Mutations in an antibody Fv designed against an Actinomycetota GAF domain-containing protein

The target was a GAF domain-containing protein from Actinomycetota: MKLCKEIEPQIAELLESMAQSLGTDAAGFAVVNGDESIGYCALYNIADHMGKLSVSKGIDVLGMVLATQKTTVIDNYESFPKAISAWIQVGARSVASAPVLVNGNLVGAMTALSIDKKRNFSQADVETIEAFAGRAASLLEVAMSRQT

The starting antibody Fv, numbered sequentially along each chain, was: VH: QVQLQQSDAELVKPGASVKISCKASGYPFIVNFIHWVKQKPEQGLEWIGYIRPSDGEMKYNEKFKGKATLTADKSSSTAYMQLNSLTSEDSAVYFCKMSVASYWGQGTTLTVSS VL: DIVMTQSQKFMSTSLGNRVSVTCKASQNIENDLAWFQQKPGQSPKTLIYSAKVQNSGVPDRFTGSGSGTDFTLTINNVQSEDLAEYFCQQTEDTRFTFGGGTKLEIK

Predicted starting complex, target first:
């Protein structure tokens, strides 16, 4: 969470830009807490209390990224067996999340969300999300090097 | 958790206008679509339109263009529907609802009587 | 527009029985179907969303099934409080359309 605060303005710009590039309603940047959980520390167009949610491996889209370290697409979130009710209650319908890797290590995830409408995420959309995850990784890498 | 509270029943004369409110509590509806639905006695549900308070995106059923005007106030978490040029055909119960299937307002009964 | 059809406008049953309310979509809507219960003088209450997912607080005797174009709400062990009208709604797109409703009567 300290690292997230350091890069918060740059992450906020990345989230808005990613959402605009994809035409999604919302976006999020998550950070890992060791190997065991992952949670959002920055959100675009989502109420701040959703940033307090942390999930373990296999739960939500974030838990899938934590478990697999691969981009995960959920075209119909309400039908996803490991969806959490808090996200359903805010209207999450389709989500895609890409891992943020620094030197091959998972440090976070970038998530695009469609609210109250379903959509499909194409391969081109996935590549866009992964590109933004790479830019987030660069910001994190710089911030991490300053914490000597 | 989330509750949608609508304004009280209205009794109005033909030709008047009325503004029905729908206030969200428990969760701000800034990014969600707020839908409005009409139900006449012993009839089905009819979709009027939606508004998204965060950016003002809206869509109307063609039948209700010119009849209904949807607005929202983010600061009070309240959506509004104004109905114009009222006739007896507008007498109905009107609901607000979030796109999320779980949340319906309690309904507002409108009676248009000469 | 996606037309939603509930072919039975009225159904009658006895306490403890099992009933099935059907709903047909005019085109494939995958799992994007909700079921509502409306008791006289009340607002609709969501029973099922995403065709099969039971809403919080809904008794286990209410189940949803189907996908694509054909959907069923099943009420097991019908209780007296189940006297209501039941509607389906497609949630595939943002232009909402509803089934005509099925009134359940209890003998």
């Amino acid at each position: 969470m300290k690292l997230c605060k350091e890069i918060e303005p740059q992450i906020a710009e990345l989230l808005e830009s990613m959402a605009q590039s994809l035409g999604t309603d919302a976006a999020g940047f998550a950070v890992v807490n060791g190997d065991e959980s992952i949670g959002y520390c920055a959100l675009y167009n989502i109420a701040d209390h959703m940033g307090k949610l942390s999930v373990s491996k296999g739960i939500d889209v974030l838990g899938m990224v934590l478990a697999t370290q691969k981009t995960t697409v959920i075209d119909n979130y309400e039908s996803f067996p490991k969806a959490i009710s808090a996200w359903i209650q805010v209207g999450a319908r389709s989500v895609a999340s890409a891992p943020v890797l620094v030197n091959g290590n998972l440090v976070g995830a970038m998530t695009a969300l469609s609210i109250d409408k379903k959509r499909n995420f194409s391969q081109a959309d996935v590549e866009t999300i992964e590109a933004f995850a790479g830019r987030a990784a660069s910001l994190l890498e710089v911030a991490m090097s300053r914490q000597t | 958790q989330v509750q949608l509270q609508q304004s009280d029943a209205e009794l109005v004369k033909p030709g008047a206008s009325v503004k029905i409110s729908c206030k969200a509590s428990g969760y701000p509806f800034i990014v969600n679509f707020i839908h409005w639905v009409k139900q006449k006695p012993e009839q089905g549900l009819e979709w009027i339109g939606y508004i998204r308070p965060s950016d003002g995106e809206m869509k109307y059923n063609e039948k209700f263009k010119g009849k209904a005007t949807l607005t929202a106030d983010k600061s009070s978490s309240t959506a509004y529907m104004q109905l114009n040029s009222l006739t007896s055909e507008d007498s109905a119960v009107y609901f607000c609802k979030m796109s999320v299937a779980s949340y319906w307002g309690q309904g507002t009964t409108l009676t248009v009587s000469s | 527009d996606i037309v939603m059809t509930q072919s039975q406008k009225f159904m009658s049953t006895s306490l403890g029985n099992r009933v099935s309310v059907t709903c047909k979509a005019s085109q494939n809507i995958e799992n994007d179907l909700a079921w509502f219960q409306q008791k006289p003088g009340q607002s609709p209450k969501t029973l099922i969303y995403s065709a099969k997912v039971q809403n919080s607080g809904v008794p286990d005797r209410f189940t949803g099934s189907g996908s694509g174009t054909d959907f069923t709400l099943t009420i097991n062990n019908v209780q007296s409080e189940d006297l209501a009208e039941y509607f389906c709604q497609q949630t595939e797109d943002t232009r909402f359309t509803f089934g005509g409703g099925t009134k359940l009567e209890i003998k």

All structures here were predicted, and each verdict on binding came from computing on their interfaces, not from measurement.

Round 1 tried heavy Ser99→Asn in CDR-H3, where the serine rested against target Asp116. The mutation was expected to reduce affinity and was dropped. The variant could not be placed reliably on the target, so the cause was uncertain, though there may have been little room for a larger side chain beside Asp116.

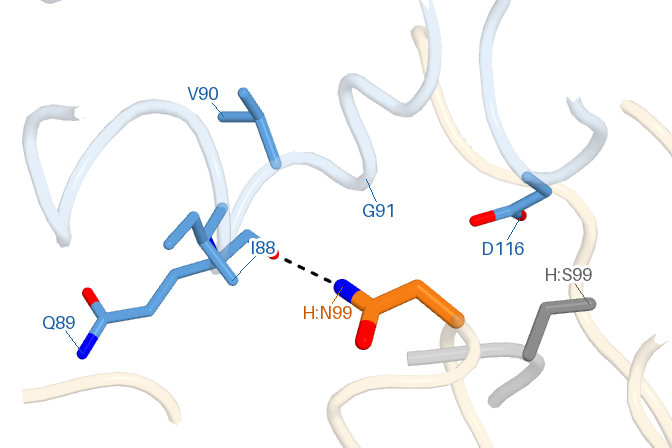
Heavy Ser99→Asn, with the old side chain in gray, the new one in orange, and target residues including Gln89 and Asp116 in blue. Only one of the repeated predictions is pictured each time, with dashes for its possible hydrogen bonds; the text goes by what most predictions agree on, which may be fewer bonds.

Round 2 paired heavy Phe33→Leu with light Val53→Ile. The phenylalanine lay against target Asp116 and Lys117, its backbone hydrogen-bonded to Asp116, while the valine had no lasting contact. Together the mutations were expected to enhance affinity, and both entered the working design. Leucine preserved the phenylalanine's contacts, isoleucine grazed target Ser85 and Ile88, and heavy Val31 gained contact with target Ile115. A smaller residue at heavy 33 may have let CDR-H1 settle closer, but neither mutation was tested alone.

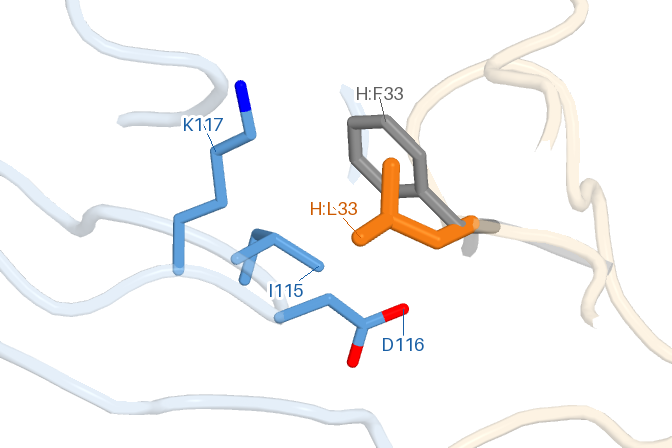
Heavy Phe33→Leu beside target Ile115, Asp116 and Lys117.

In round 3, heavy Asn32→Asp altered a CDR-H1 residue that hydrogen-bonded to target Asp116 and to the backbone of target Val90. It was expected to reduce affinity sharply, so asparagine stayed. No dependable binding arrangement emerged. Aspartate is close to asparagine in shape, but it lacks the amide's hydrogen-bond donor, and its negative charge probably repelled Asp116.

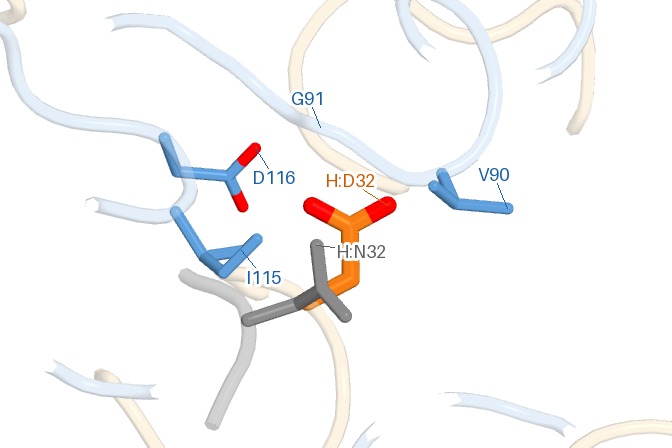
Heavy Asn32→Asp, overlaid on the earlier design's pose, with target Val90, Gly91, Ile115 and Asp116.

Round 4 combined heavy Arg52→Ile and light Thr91→Ala. The arginine formed a salt bridge with target Asp25 while lying near the similarly charged target Lys117, and the threonine's backbone hydrogen-bonded to target Arg93. A large reduction in affinity was expected, and both mutations were discarded. The modelled complex was too uncertain to read. Losing the salt bridge was a plausible cause, since alanine can still make a backbone hydrogen bond, but the two effects could not be separated.

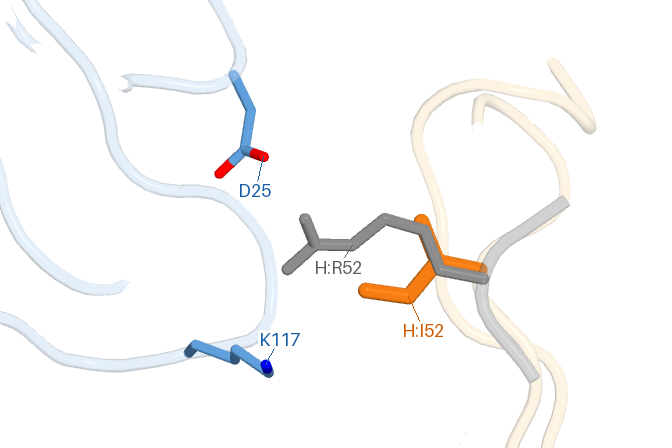
Heavy Arg52→Ile, superimposed on the earlier design's pose, with target Asp25 and Lys117.

Round 5 made light Thr94→Glu in CDR-L3, where threonine only brushed target Asp116 and Lys117. This was expected to enhance affinity and was carried forward. The glutamate lay against Lys117, and light Ser50 picked up contact with target Glu78. A longer, negative side chain probably suited the lysine, although no salt bridge between them appeared in this model.

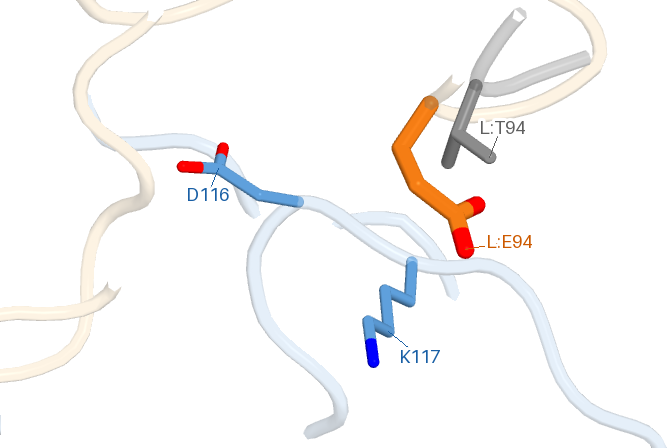
Light Thr94→Glu next to target Asp116 and Lys117.

Round 6 tested heavy Tyr50→His in CDR-H2, where the tyrosine then made a hydrogen bond to target Lys117. Affinity was expected to fall, and the working design kept tyrosine. Histidine had no consistent contact with the target, which suggested that the shorter side chain could not reach the lysine.

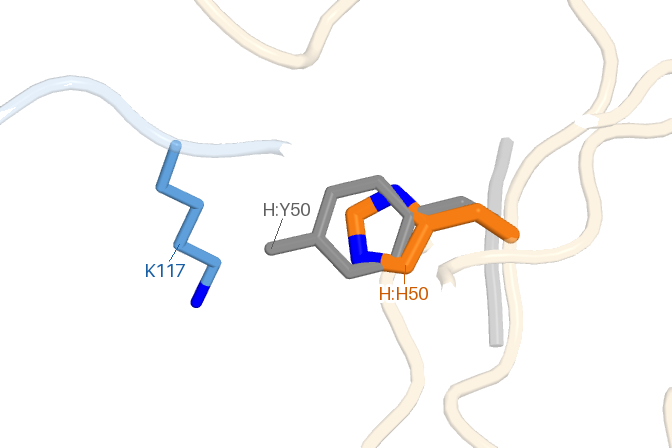
Heavy Tyr50→His with target Lys117.

Round 7 introduced heavy Val31→Tyr and heavy Leu33→Lys together. The valine touched target Asn45 and Ile115, while the leucine sat against target Asp116 and Lys117, with a hydrogen bond from its backbone to Asp116. The pair was expected to reduce affinity greatly and was rejected. The antibody had no well-defined position on the target. Tyrosine may have been too bulky, or the new lysine may have been repelled by Lys117; this round alone could not tell.

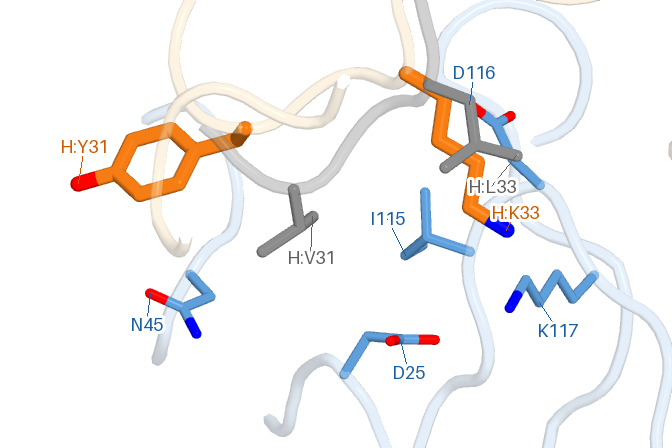
Heavy Val31→Tyr and Leu33→Lys, laid over the earlier design's pose, with target Asp25, Asn45, Ile115, Asp116 and Lys117.

Round 8 took heavy Val31→Tyr by itself, again replacing the valine that met target Asn45 and Ile115. It too was expected to reduce affinity steeply, and it was not kept. Once more the complex could not be modelled with confidence. Tyrosine was therefore enough to cause a large predicted loss, probably because its ring overfilled the space. The effect of lysine at heavy 33 remained unknown.

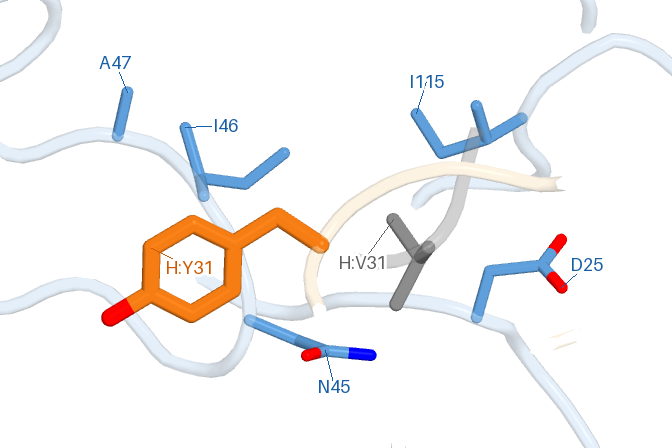
Heavy Val31→Tyr among target Asp25, Asn45, Ile46, Ala47 and Ile115.

Round 9 turned to heavy Ser54→Asn, at a CDR-H2 position with no stable target contact. The mutation was expected to enhance affinity and joined the working design. Asparagine made no stable contact either, but in CDR-H3 heavy Val100 now leaned on target Gln89 and heavy Tyr103 hydrogen-bonded to it. An indirect shift in how the antibody sat was possible, though the contacts did not explain how the mutation would cause one.

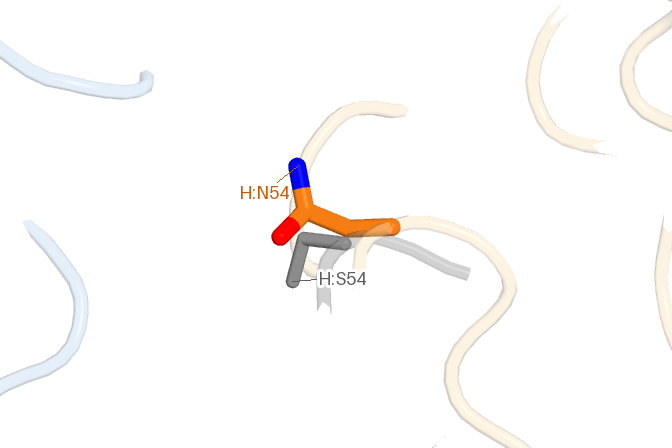
Heavy Ser54→Asn, with no target residue near enough to be drawn.

Round 10 tried heavy Pro28→Leu in CDR-H1, where proline rested on target Ala47. With affinity expected to drop, proline was retained. Leucine did not hold a contact with the target, and heavy Val100 and Tyr103 both lost target Gln89. Proline's ring restricts the backbone, so it may have helped to shape the loop as well as touching the target.

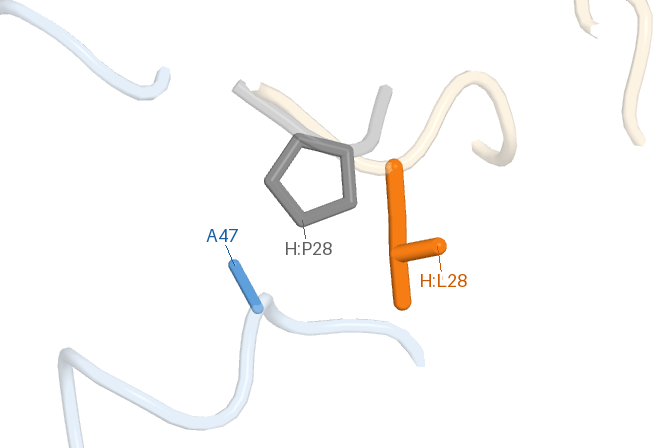
Heavy Pro28→Leu near target Ala47.

In round 11, heavy Val31→Ser replaced a side chain that by then touched target Asp25, Asn45 and Ile115. This was expected to reduce affinity and was set aside. Serine stayed against Ile115 and hydrogen-bonded to the backbone of Asn45, and heavy Tyr50 regained its hydrogen bond to target Lys117. However, the position's contact with Asp25 disappeared, as did the CDR-H3 contacts with target Gln89. The added hydrogen bonds apparently did not make up for valine's fuller fit.

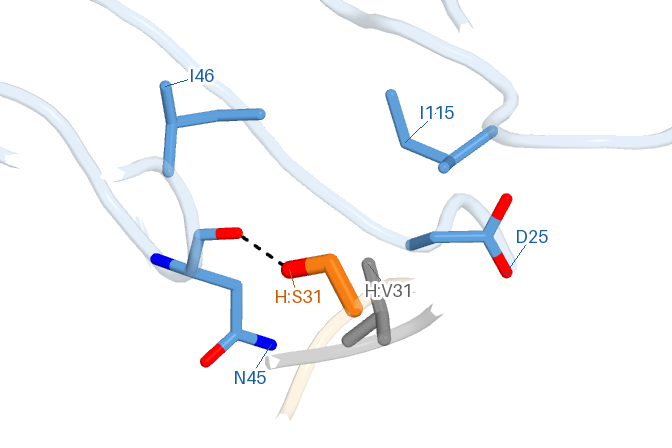
Heavy Val31→Ser with target Asp25, Asn45, Ile46 and Ile115.

Round 12 examined heavy Tyr50→Trp; in the working design at that stage, the tyrosine only skimmed target Lys117. Lower affinity was expected, and the mutation was dropped. Tryptophan made firmer contact with Lys117, and light Glu94 formed a salt bridge to that lysine. Yet heavy Ser99 lost target Asp116, and heavy Val100 and Tyr103 lost target Gln89. The larger ring may have gained its local contacts by displacing CDR-H3.

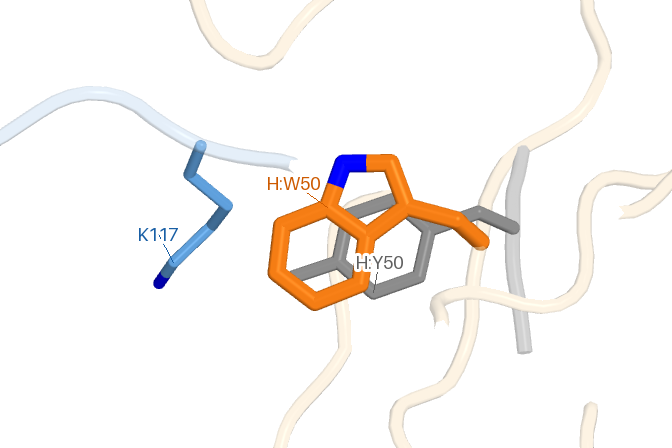
Heavy Tyr50→Trp beside target Lys117.

Round 13 joined heavy Val31→Ser to heavy Asn32→Arg. The valine contacted target Asp25, Asn45 and Ile115, and the asparagine linked target Asp116 and the backbone of target Val90 through hydrogen bonds. The combination was expected to reduce affinity, and neither mutation was adopted. Arginine formed a salt bridge with Asp116 but lacked the bond to Val90, and serine touched only Asn45. Heavy Arg52 gained contacts with Asp25 and the Ile115 backbone, while heavy Ile30, Leu33 and Val100 parted from target Asn45, Lys117 and Gln89, respectively. Serine had already been unfavorable alone, so arginine's own effect was unclear, except that its salt bridge did not rescue the pair.

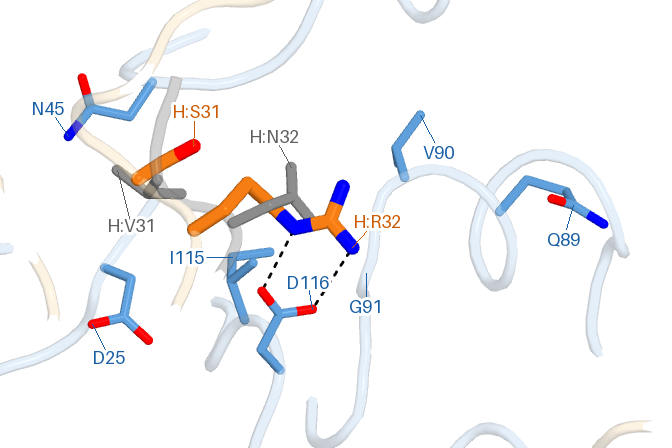
Heavy Val31→Ser and Asn32→Arg amid target residues including Asn45, Val90, Ile115 and Asp116.

Round 14 made heavy Tyr50→Phe, removing the hydroxyl from a ring in glancing contact with target Lys117. The change was expected to reduce affinity, so tyrosine remained. Phenylalanine touched the lysine just as lightly, and heavy Tyr103 lost its hydrogen bond to target Gln89. Taken with histidine and tryptophan, this suggested that both tyrosine's size and its hydroxyl mattered, even though its bond to Lys117 appeared in only some models.

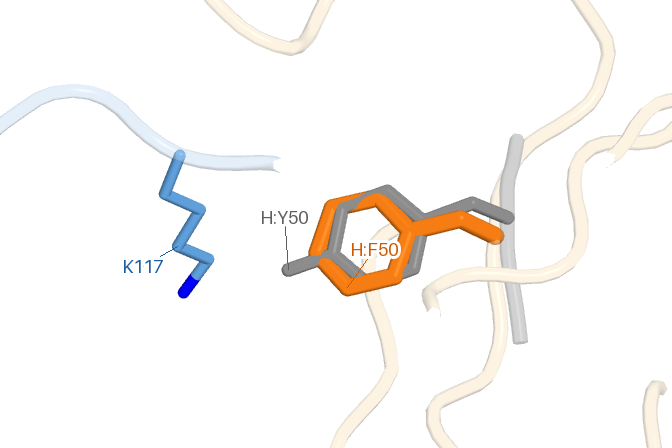
Heavy Tyr50→Phe alongside target Lys117.

Round 15 tested light Asn31→Lys in CDR-L1, where asparagine made marginal contact with target Ser79. The expected result was reduced affinity, and the mutation was left out. Lysine made the same faint contact, so the contacts offered no explanation.

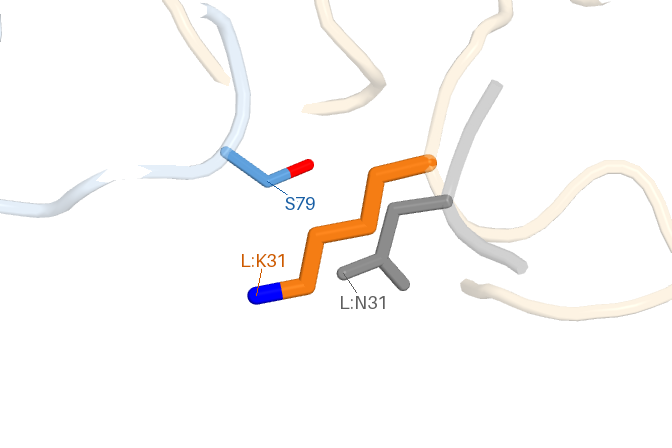
Light Asn31→Lys near target Ser79.

The best design overall was the working design reached in round 9: VH: QVQLQQSDAELVKPGASVKISCKASGYPFIVNLIHWVKQKPEQGLEWIGYIRPNDGEMKYNEKFKGKATLTADKSSSTAYMQLNSLTSEDSAVYFCKMSVASYWGQGTTLTVSS VL: DIVMTQSQKFMSTSLGNRVSVTCKASQNIENDLAWFQQKPGQSPKTLIYSAKIQNSGVPDRFTGSGSGTDFTLTINNVQSEDLAEYFCQQTEDERFTFGGGTKLEIK

It carried heavy Phe33→Leu and Ser54→Asn with light Val53→Ile and Thr94→Glu. Together these were expected to enhance affinity greatly over the starting antibody, although confidence in the predicted interface was only moderate.

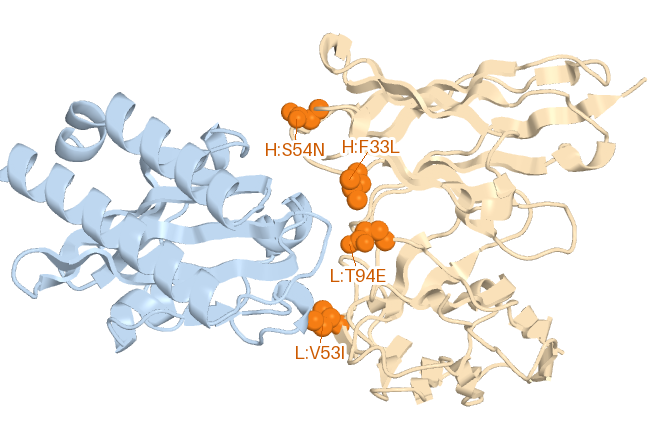
The whole final complex, with the target in pale blue, the antibody in pale orange and the side chains that differ from the start as orange spheres.

The predictions favored a binder whose CDR-H1 fitted closely around target Ile115 and Asp116. That meant proline at heavy 28, a compact nonpolar valine at heavy 31, and a neutral asparagine at heavy 32 able to hydrogen-bond to both Asp116 and the target Val90 backbone. Leucine at heavy 33 was favored, though it was tested only alongside light Ile53. In CDR-H3, a small serine suited heavy 99, and the contacts of heavy Val100 and Tyr103 with target Gln89 seemed worth preserving, since several poorer variants lost one or both.

Around this core, the favored model matched the target's charges. Heavy Arg52 faced target Asp25, while heavy Glu57 and light Glu94 met target Lys117, with tyrosine preferred nearby at heavy 50. Light Glu30, Asp32 and Glu92 formed salt bridges with target Lys118, and light Asp32 also with target Arg93, although these three residues and heavy Glu57 were never varied. The predictions argued against a bulky ring or a small polar residue at heavy 31, an acid at heavy 32 and, less certainly, removing the charge at heavy 52. They also disfavored mutations that added a hydrogen bond or salt bridge in one place while giving up contacts elsewhere.